Designing a Minibinder Against an Archaeal Aspartyl Protease

The target was an aspartyl protease from a Euryarchaeota archaeon, possibly one domain of a larger protein.

Target sequence: MGLFKVRVRVFNLAQEQHGKEVELVVDTGATYPVIPRTLADELGIRPMEERTFTLADGSRLSRQMGWAGLSYDGRKMPSLVVLGEMEDIPLLGALALEGLGFEVDPVTKTLRPATQFLL

The binder was a 63-residue miniprotein.

Starting binder sequence: VKERAEEFLRELEAFLEKHPDNPEARFLLEVLGNHFFRNLERITPADLDHYFEVLAFMERMFQ

Co-folded model of the target and the binder:
Amino acid sequence: MGLFKVRVRVFNLAQEQHGKEVELVVDTGATYPVIPRTLADELGIRPMEERTFTLADGSRLSRQMGWAGLSYDGRKMPSLVVLGEMEDIPLLGALALEGLGFEVDPVTKTLRPATQFLL
Amino acid sequence: VKERAEEFLRELEAFLEKHPDNPEARFLLEVLGNHFFRNLERITPADLDHYFEVLAFMERMFQ
Repeated sequence: MGLFKVRVRVFNLAQEQHGKEVELVVDTGATYPVIPRTLADELGIRPMEERTFTLADGSRLSRQMGWAGLSYDGRKMPSLVVLGEMEDIPLLGALALEGLGFEVDPVTKTLRPATQFLL
Repeated sequence: VKERAEEFLRELEAFLEKHPDNPEARFLLEVLGNHFFRNLERITPADLDHYFEVLAFMERMFQ
């Protein structure tokens, strides 16, 4: 359950300096980040796949997907993202949390670096 | 298009061989590779340009 927001820099993978911060709702129930389609267009993040999702009520919706860069707290990754429509809530999803190396602290409603043992 | 797609696959394999025990690299490669294979039947030259851009970014991350 993601009831808090974080500021994430979304950027163009070919031109890393071409990016913008956006507030994303942390939602571990979402597989992919969702970024506003208008932001993606501004940054030159091109749609590459139309994907159909089945919602909880059994209805279906389709959204475009593309590849963007994500940066947060000094960490960055390339990420497959949903290009969200105006009615969509911008989200930071589970794959981005894993790729950036963060865990949700549900008590403090913050992101913390994932703990690893020394190899 | 087909020859470039085969080149992309060779570059994915080369990336994995370069970072054989890196779980972060493996994770990102799997996401990229899965998406590539999902779209292979309808892949365009512009799609391939983007896939190579993603891979180039990953190579810079792990250099």

The site on the target centred on strand residues Met48, Trp67, Met77 and Pro78, bordered by charged Arg46, Glu49 and Arg51, a loop carrying Leu13, and a helix carrying Leu95, Glu98 and Gly99. The binder covered it mainly with its second and third helices. All structures and outcomes here were computed by comparing predicted interfaces, and none was measured.

Variant 1. Glu24Arg/Met58Phe was predicted to bind far worse than the starting design. Binder Glu24, in the second helix, had only grazed target Gly99, whereas arginine hydrogen-bonded to the backbone of Lys76 and Gly99 and lay against Phe117. In the third helix, Phe58 kept methionine's contact with target Pro78, but binder Leu28 lost its own. The rigid ring may have crowded that patch.

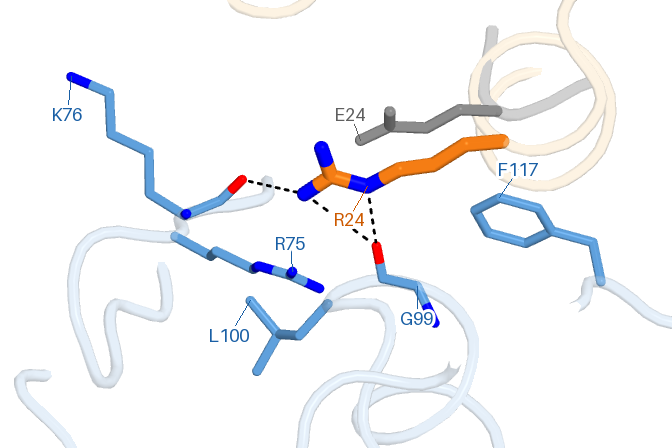
Glu24Arg near target Lys76, Gly99 and Phe117, with the old side chain gray, the new one orange and target residues blue. These views use one predicted model apiece and draw its polar contacts as dashes; the discussion ignores those that don't recur across predictions.

Variant 2. The binder bearing Val31Arg/Pro45Gln was predicted to engage the target far more tightly, and it became the running best. In the second helix, Val31 had rested on target Trp67, while the longer arginine reached Leu95, plausibly using its hydrocarbon stem. Position 45, in the third helix, made no lasting contact either way, so any effect there was probably indirect. Both replacements were carried forward, with their shares of the gain unresolved.

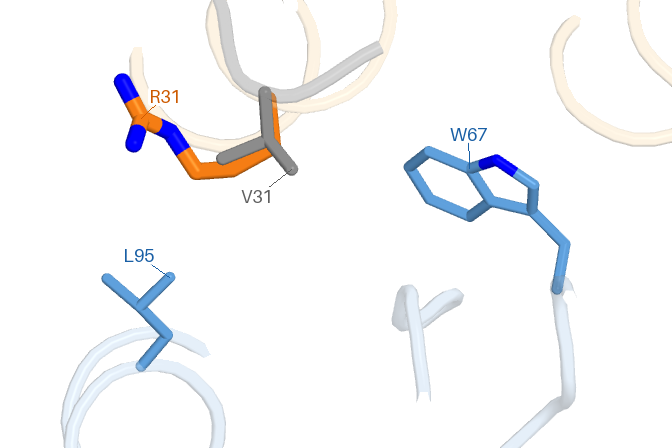
Val31Arg with target Trp67 and Leu95.

Variant 3. With Phe27Gly/Met58Ile, the binder was expected to hold the target far less strongly than the running best did. Binder Phe27 had covered target Leu95, Glu98 and Gly99, and glycine gave up all of this. Ile58 still met target Pro78, although binder Val54 no longer did. Losing the ring was a likely cost, and glycine also tends to destabilize helices.

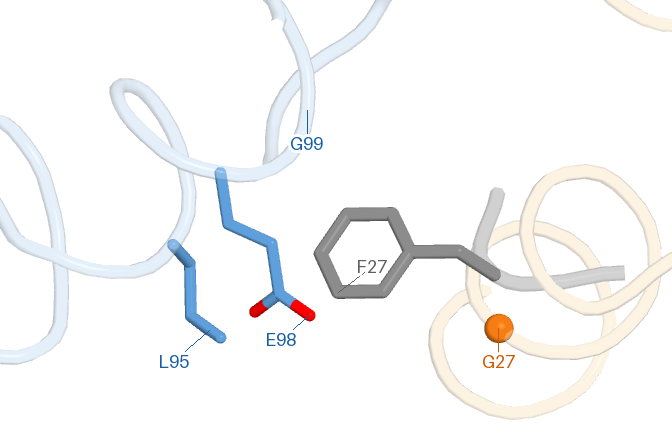
Phe27Gly with target Leu95, Glu98 and Gly99.

Variant 4. Glu24Arg/Met61Tyr probably impaired binding, and by a large computed margin. Arg24 retained glutamate's contact with target Phe117 and again bonded to the backbone of Lys76 and Gly99. Near the binder's C-terminus, Met61 had lain on target Met77, but tyrosine lay on Lys76 instead. Losing that nonpolar pairing may have outweighed the new hydrogen bonds.

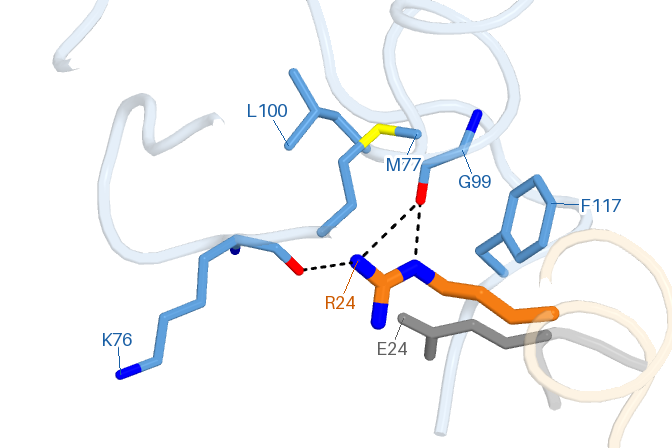
Glu24Arg with target Lys76, Met77, Gly99 and Phe117.

Variant 5. For Arg31Glu/His35Lys, binding was expected to fall far below the running best. The binder could no longer be placed reliably, so only the old contacts offered clues. Arg31 had touched target Leu95, while His35 had hydrogen-bonded to Glu49 and Trp67 and nestled against Trp67 and Leu80. Lysine probably could not reproduce that compact ring's combination of bonding and packing, and the charge reversal at 31 may have added to the loss.

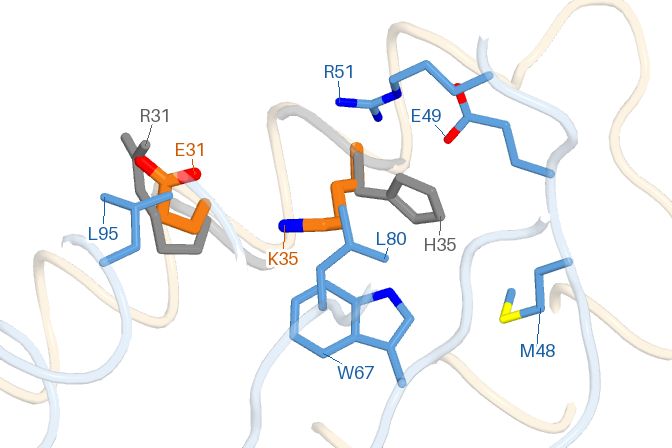
Arg31Glu/His35Lys laid onto the earlier design's pose, with target Glu49, Trp67, Leu80 and Leu95.

Variant 6. Arg42Gln/Asp47Glu came out as a much weaker predicted binder. Arg42, in a binder loop, had brushed target Met48 and Glu49, and glutamine made no stable contact. Glu47 lay against target Met48 as aspartate had. Both changes made the binder less positive or extended a negative charge near target Glu49, but the contacts themselves did not explain so large a drop.

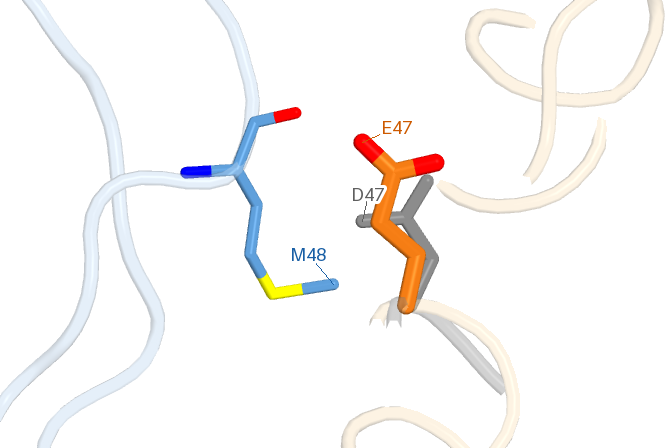
Asp47Glu with target Met48.

Variant 7. The binder bearing Arg31Leu/Arg38Lys was modelled as engaging the target less tightly than the running best. Leu31 preserved the contact with target Leu95. Binder Arg38 had formed a salt bridge with target Glu49 while lying against the like-charged Arg51. The shorter lysine lost the bridge but stayed beside Arg51, which suggested repulsion without the compensating attraction.

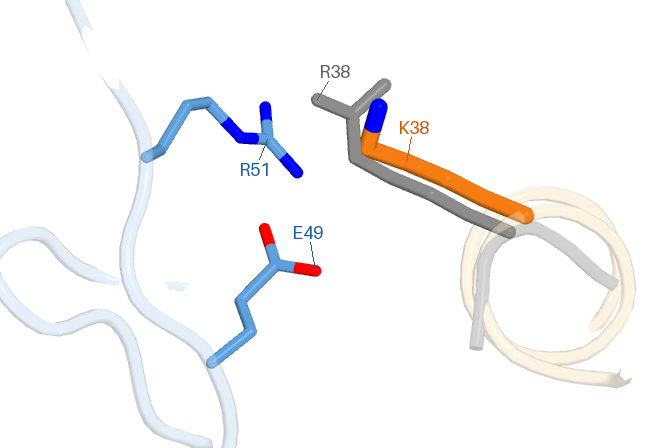
Arg38Lys with target Glu49 and Arg51.

Variant 8. Given Leu32Met/Ala46Trp, the binder was expected to bind far less strongly, and no dependable complex emerged. Binder Leu32 had sat on target Trp67, and binder Ala46 had just reached target Arg46. Tryptophan may have been too large for that edge, or flexible methionine may have fitted Trp67 less well.

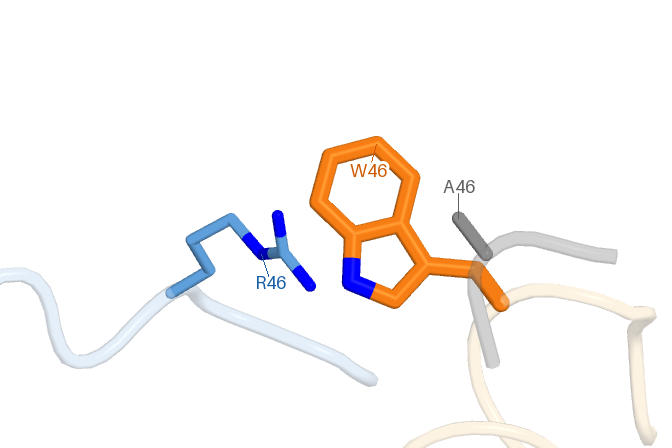
Binder Ala46Trp with target Arg46.

Variant 9. Phe27Pro/Leu28Ile probably weakened binding greatly, according to the prediction. Ile28 kept leucine's contacts with target Met77 and Pro78, but Pro27 lost those with Leu95, Glu98 and Gly99. As in variant 3, removing the ring uncovered the target helix. Proline, lacking a backbone NH, could also have distorted the binder's helix.

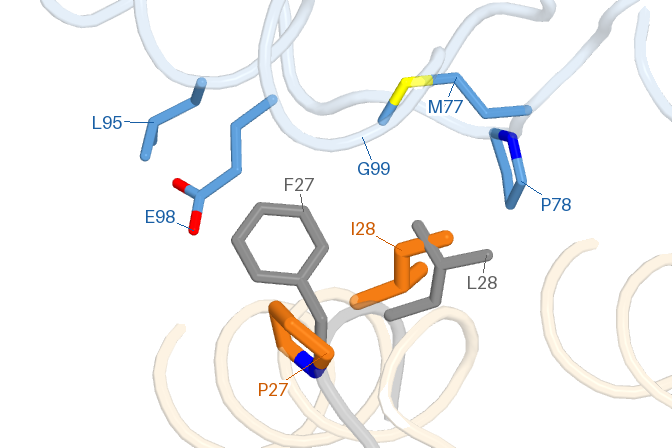
Phe27Pro/Leu28Ile with target Met77, Pro78, Leu95, Glu98 and Gly99.

Variant 10. With Asp47Trp/His50Phe, expected binding decreased sharply, and the binder's placement became uncertain. Both original residues, in the third helix, had touched target Met48, and His50 had also hydrogen-bonded to target Arg46. Phenylalanine could not make that bond, and the added aromatic bulk probably suited this partly polar edge poorly.

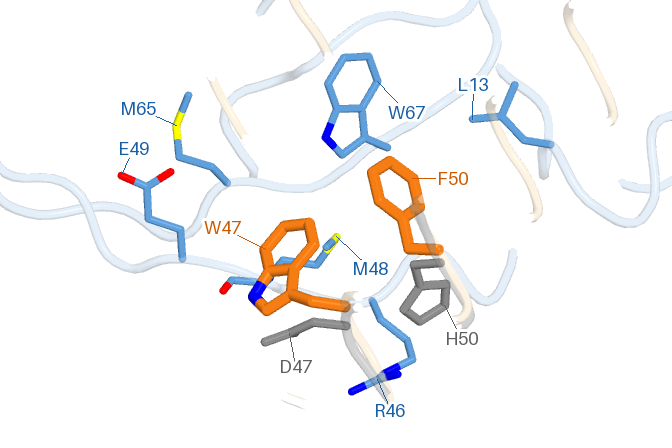
Asp47Trp/His50Phe laid onto the earlier design's pose, with target Arg46, Met48 and Trp67.

Variant 11. The prediction for Glu24Tyr/Met58His was far poorer binding, with no trustworthy arrangement of the two chains. Binder Glu24 had contacted target Phe117, and Met58 had contacted Pro78. A polar ring at 58 may have been a poor partner for proline's nonpolar surface, although tyrosine's part could not be separated.

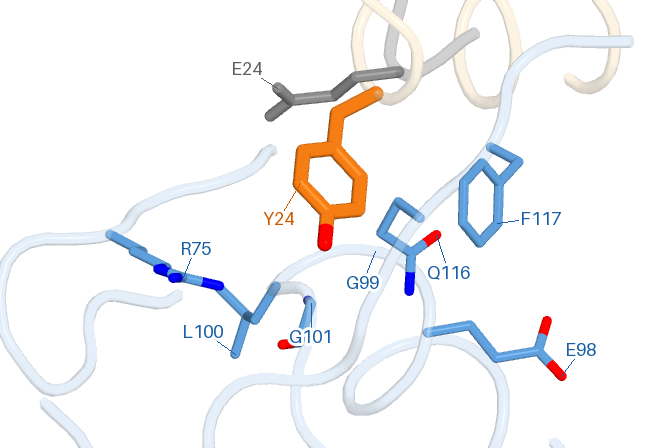
Glu24Tyr with target Glu98, Gly99, Leu100 and Phe117.

Variant 12. The binder bearing Glu24Arg/His50Thr was predicted to engage the target more tightly and became the running best, keeping both replacements. Arg24 traded contact with target Phe117 for hydrogen bonds to the backbone of Lys76 and Gly99, as suits a long hydrogen-bond donor. The smaller Thr50 still bonded to target Arg46 and touched Met48, and it now reached Trp67. Binder Ala46 also settled against target Arg46, while binder Arg60 lost its bond to the Leu13 backbone. Arg24 had made the same bonds in variants 1 and 4, so those losses more likely came from the accompanying replacements, though its own benefit remained unproven.

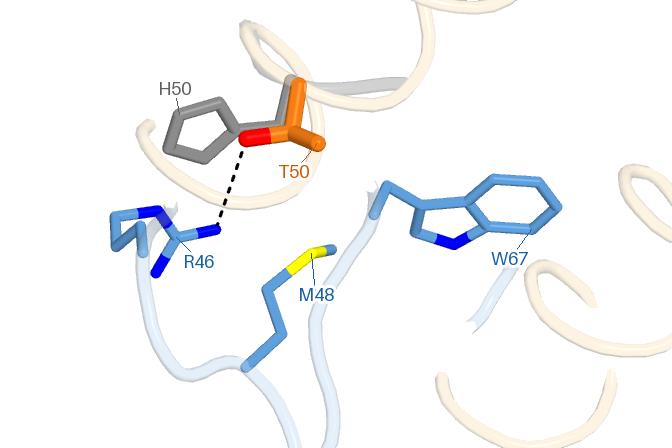
His50Thr with target Arg46, Met48 and Trp67.

Variant 13. Carrying Asp47Gly/Tyr51Phe, the binder was expected to bind less strongly than the new running best. There, binder Asp47 had formed a salt bridge with target Arg46 and leaned on Met48. Glycine lost the bridge and scarcely reached Met48, while Phe51 kept tyrosine's contact with it. Binder Arg60 gained bonds to target Leu13 and Glu16, but these apparently did not compensate.

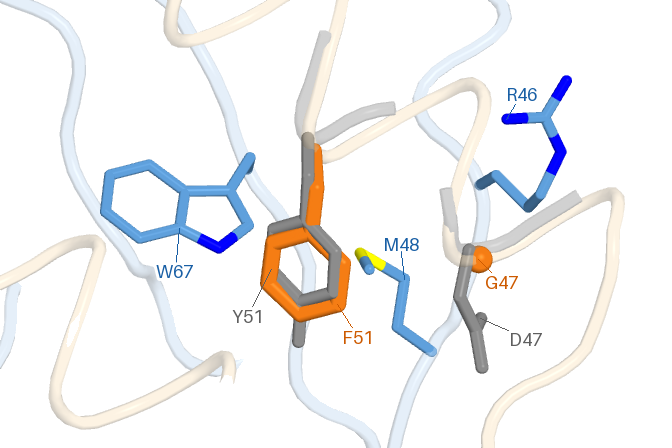
Asp47Gly/Tyr51Phe with target Arg46, Met48 and Trp67.

Variant 14. Phe57Asn/Met61Thr probably impaired binding severely, as the prediction yielded no credible complex. Binder Phe57 had spread across target Phe11, Leu13, Lys76, Met77 and Pro78, with Met61 alongside on Met77 and Pro78. Smaller polar side chains presumably could not cover this largely hydrophobic patch.

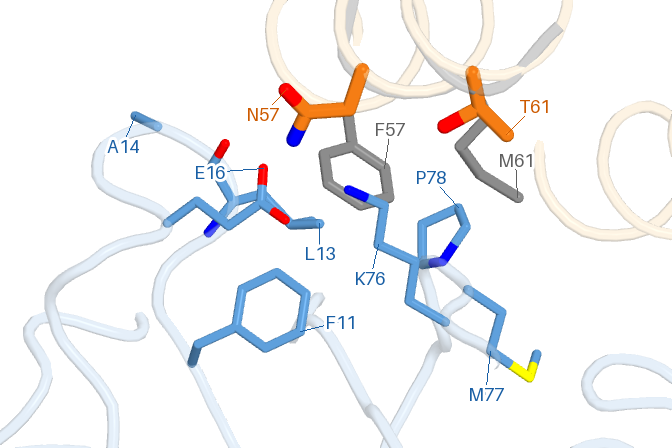
Phe57Asn/Met61Thr laid onto the earlier design's pose, with target Phe11, Leu13, Lys76, Met77 and Pro78.

Variant 15. With Glu53Gln/Arg60His, binding was expected to stay about level, and neither replacement was kept. Gln53 touched target Ala14 just as glutamate had, and His60 gave up only arginine's faint contact with target Leu13. These third-helix positions seemed peripheral, with little depending on their charges.

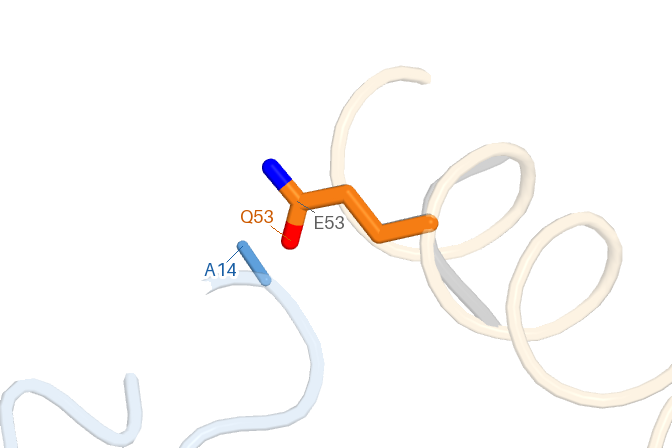
Glu53Gln with target Ala14.

Variant 16. Val54Phe/Met58Phe was predicted to bind far worse than the running best. Phe54 kept valine's contacts with target Trp67 and Pro78, but Phe58 lost hold of Pro78. Farther away, binder Arg31 left target Leu95, and Thr50 lost its bond to target Arg46. Bulky rings a helical turn apart may have shifted the whole binder.

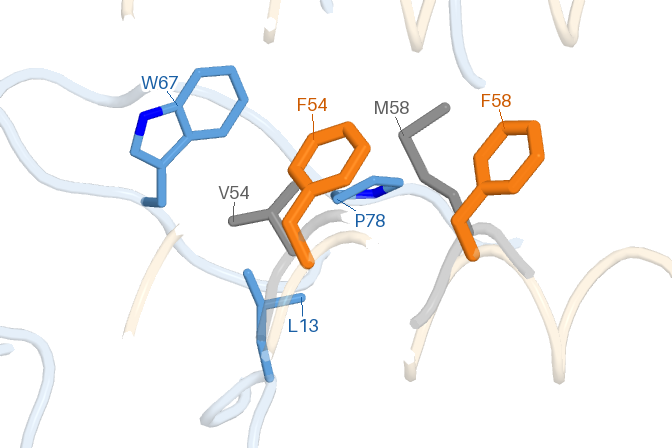
Val54Phe/Met58Phe with target Leu13, Trp67 and Pro78.

The best design overall was variant 12, which differed from the start by Glu24Arg/Val31Arg/Pro45Gln/His50Thr. It had a confidently modelled interface and was predicted to bind far better than the starting design.

Final binder sequence: VKERAEEFLRELEAFLEKHPDNPRARFLLERLGNHFFRNLERITQADLDTYFEVLAFMERMFQ

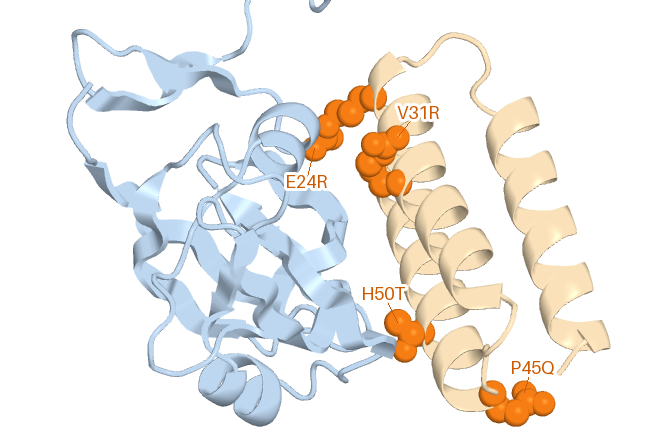
The final complex, with the target pale blue, the binder pale orange and the side chains that differ from the start as orange spheres.

Because replacements came in pairs, the lessons for single positions were inferences. The predictions favored a closely fitted hydrophobic centre on the binder: Phe27 on the target's Leu95 helix, Phe57 on its Phe11 and Leu13 patch, Leu32 and Val54 on Trp67, and Leu28, Met58 and Met61 around Pro78. His35 served where both packing and hydrogen bonding were available.

Around that centre, they favored long binder arginines at 24, 31 and 38, reaching the target backbone, Leu95 and Glu49 respectively, with Arg42 retained. Small polar Asp47 and Thr50 suited target Arg46. The predictions disfavored glycine or proline at binder position 27, small polar residues at 57 and 61, loss of the salt bridges, and new aromatic bulk at 46, 47, 54, 58 or 61. Every variant that replaced Met58 was predicted to bind far worse.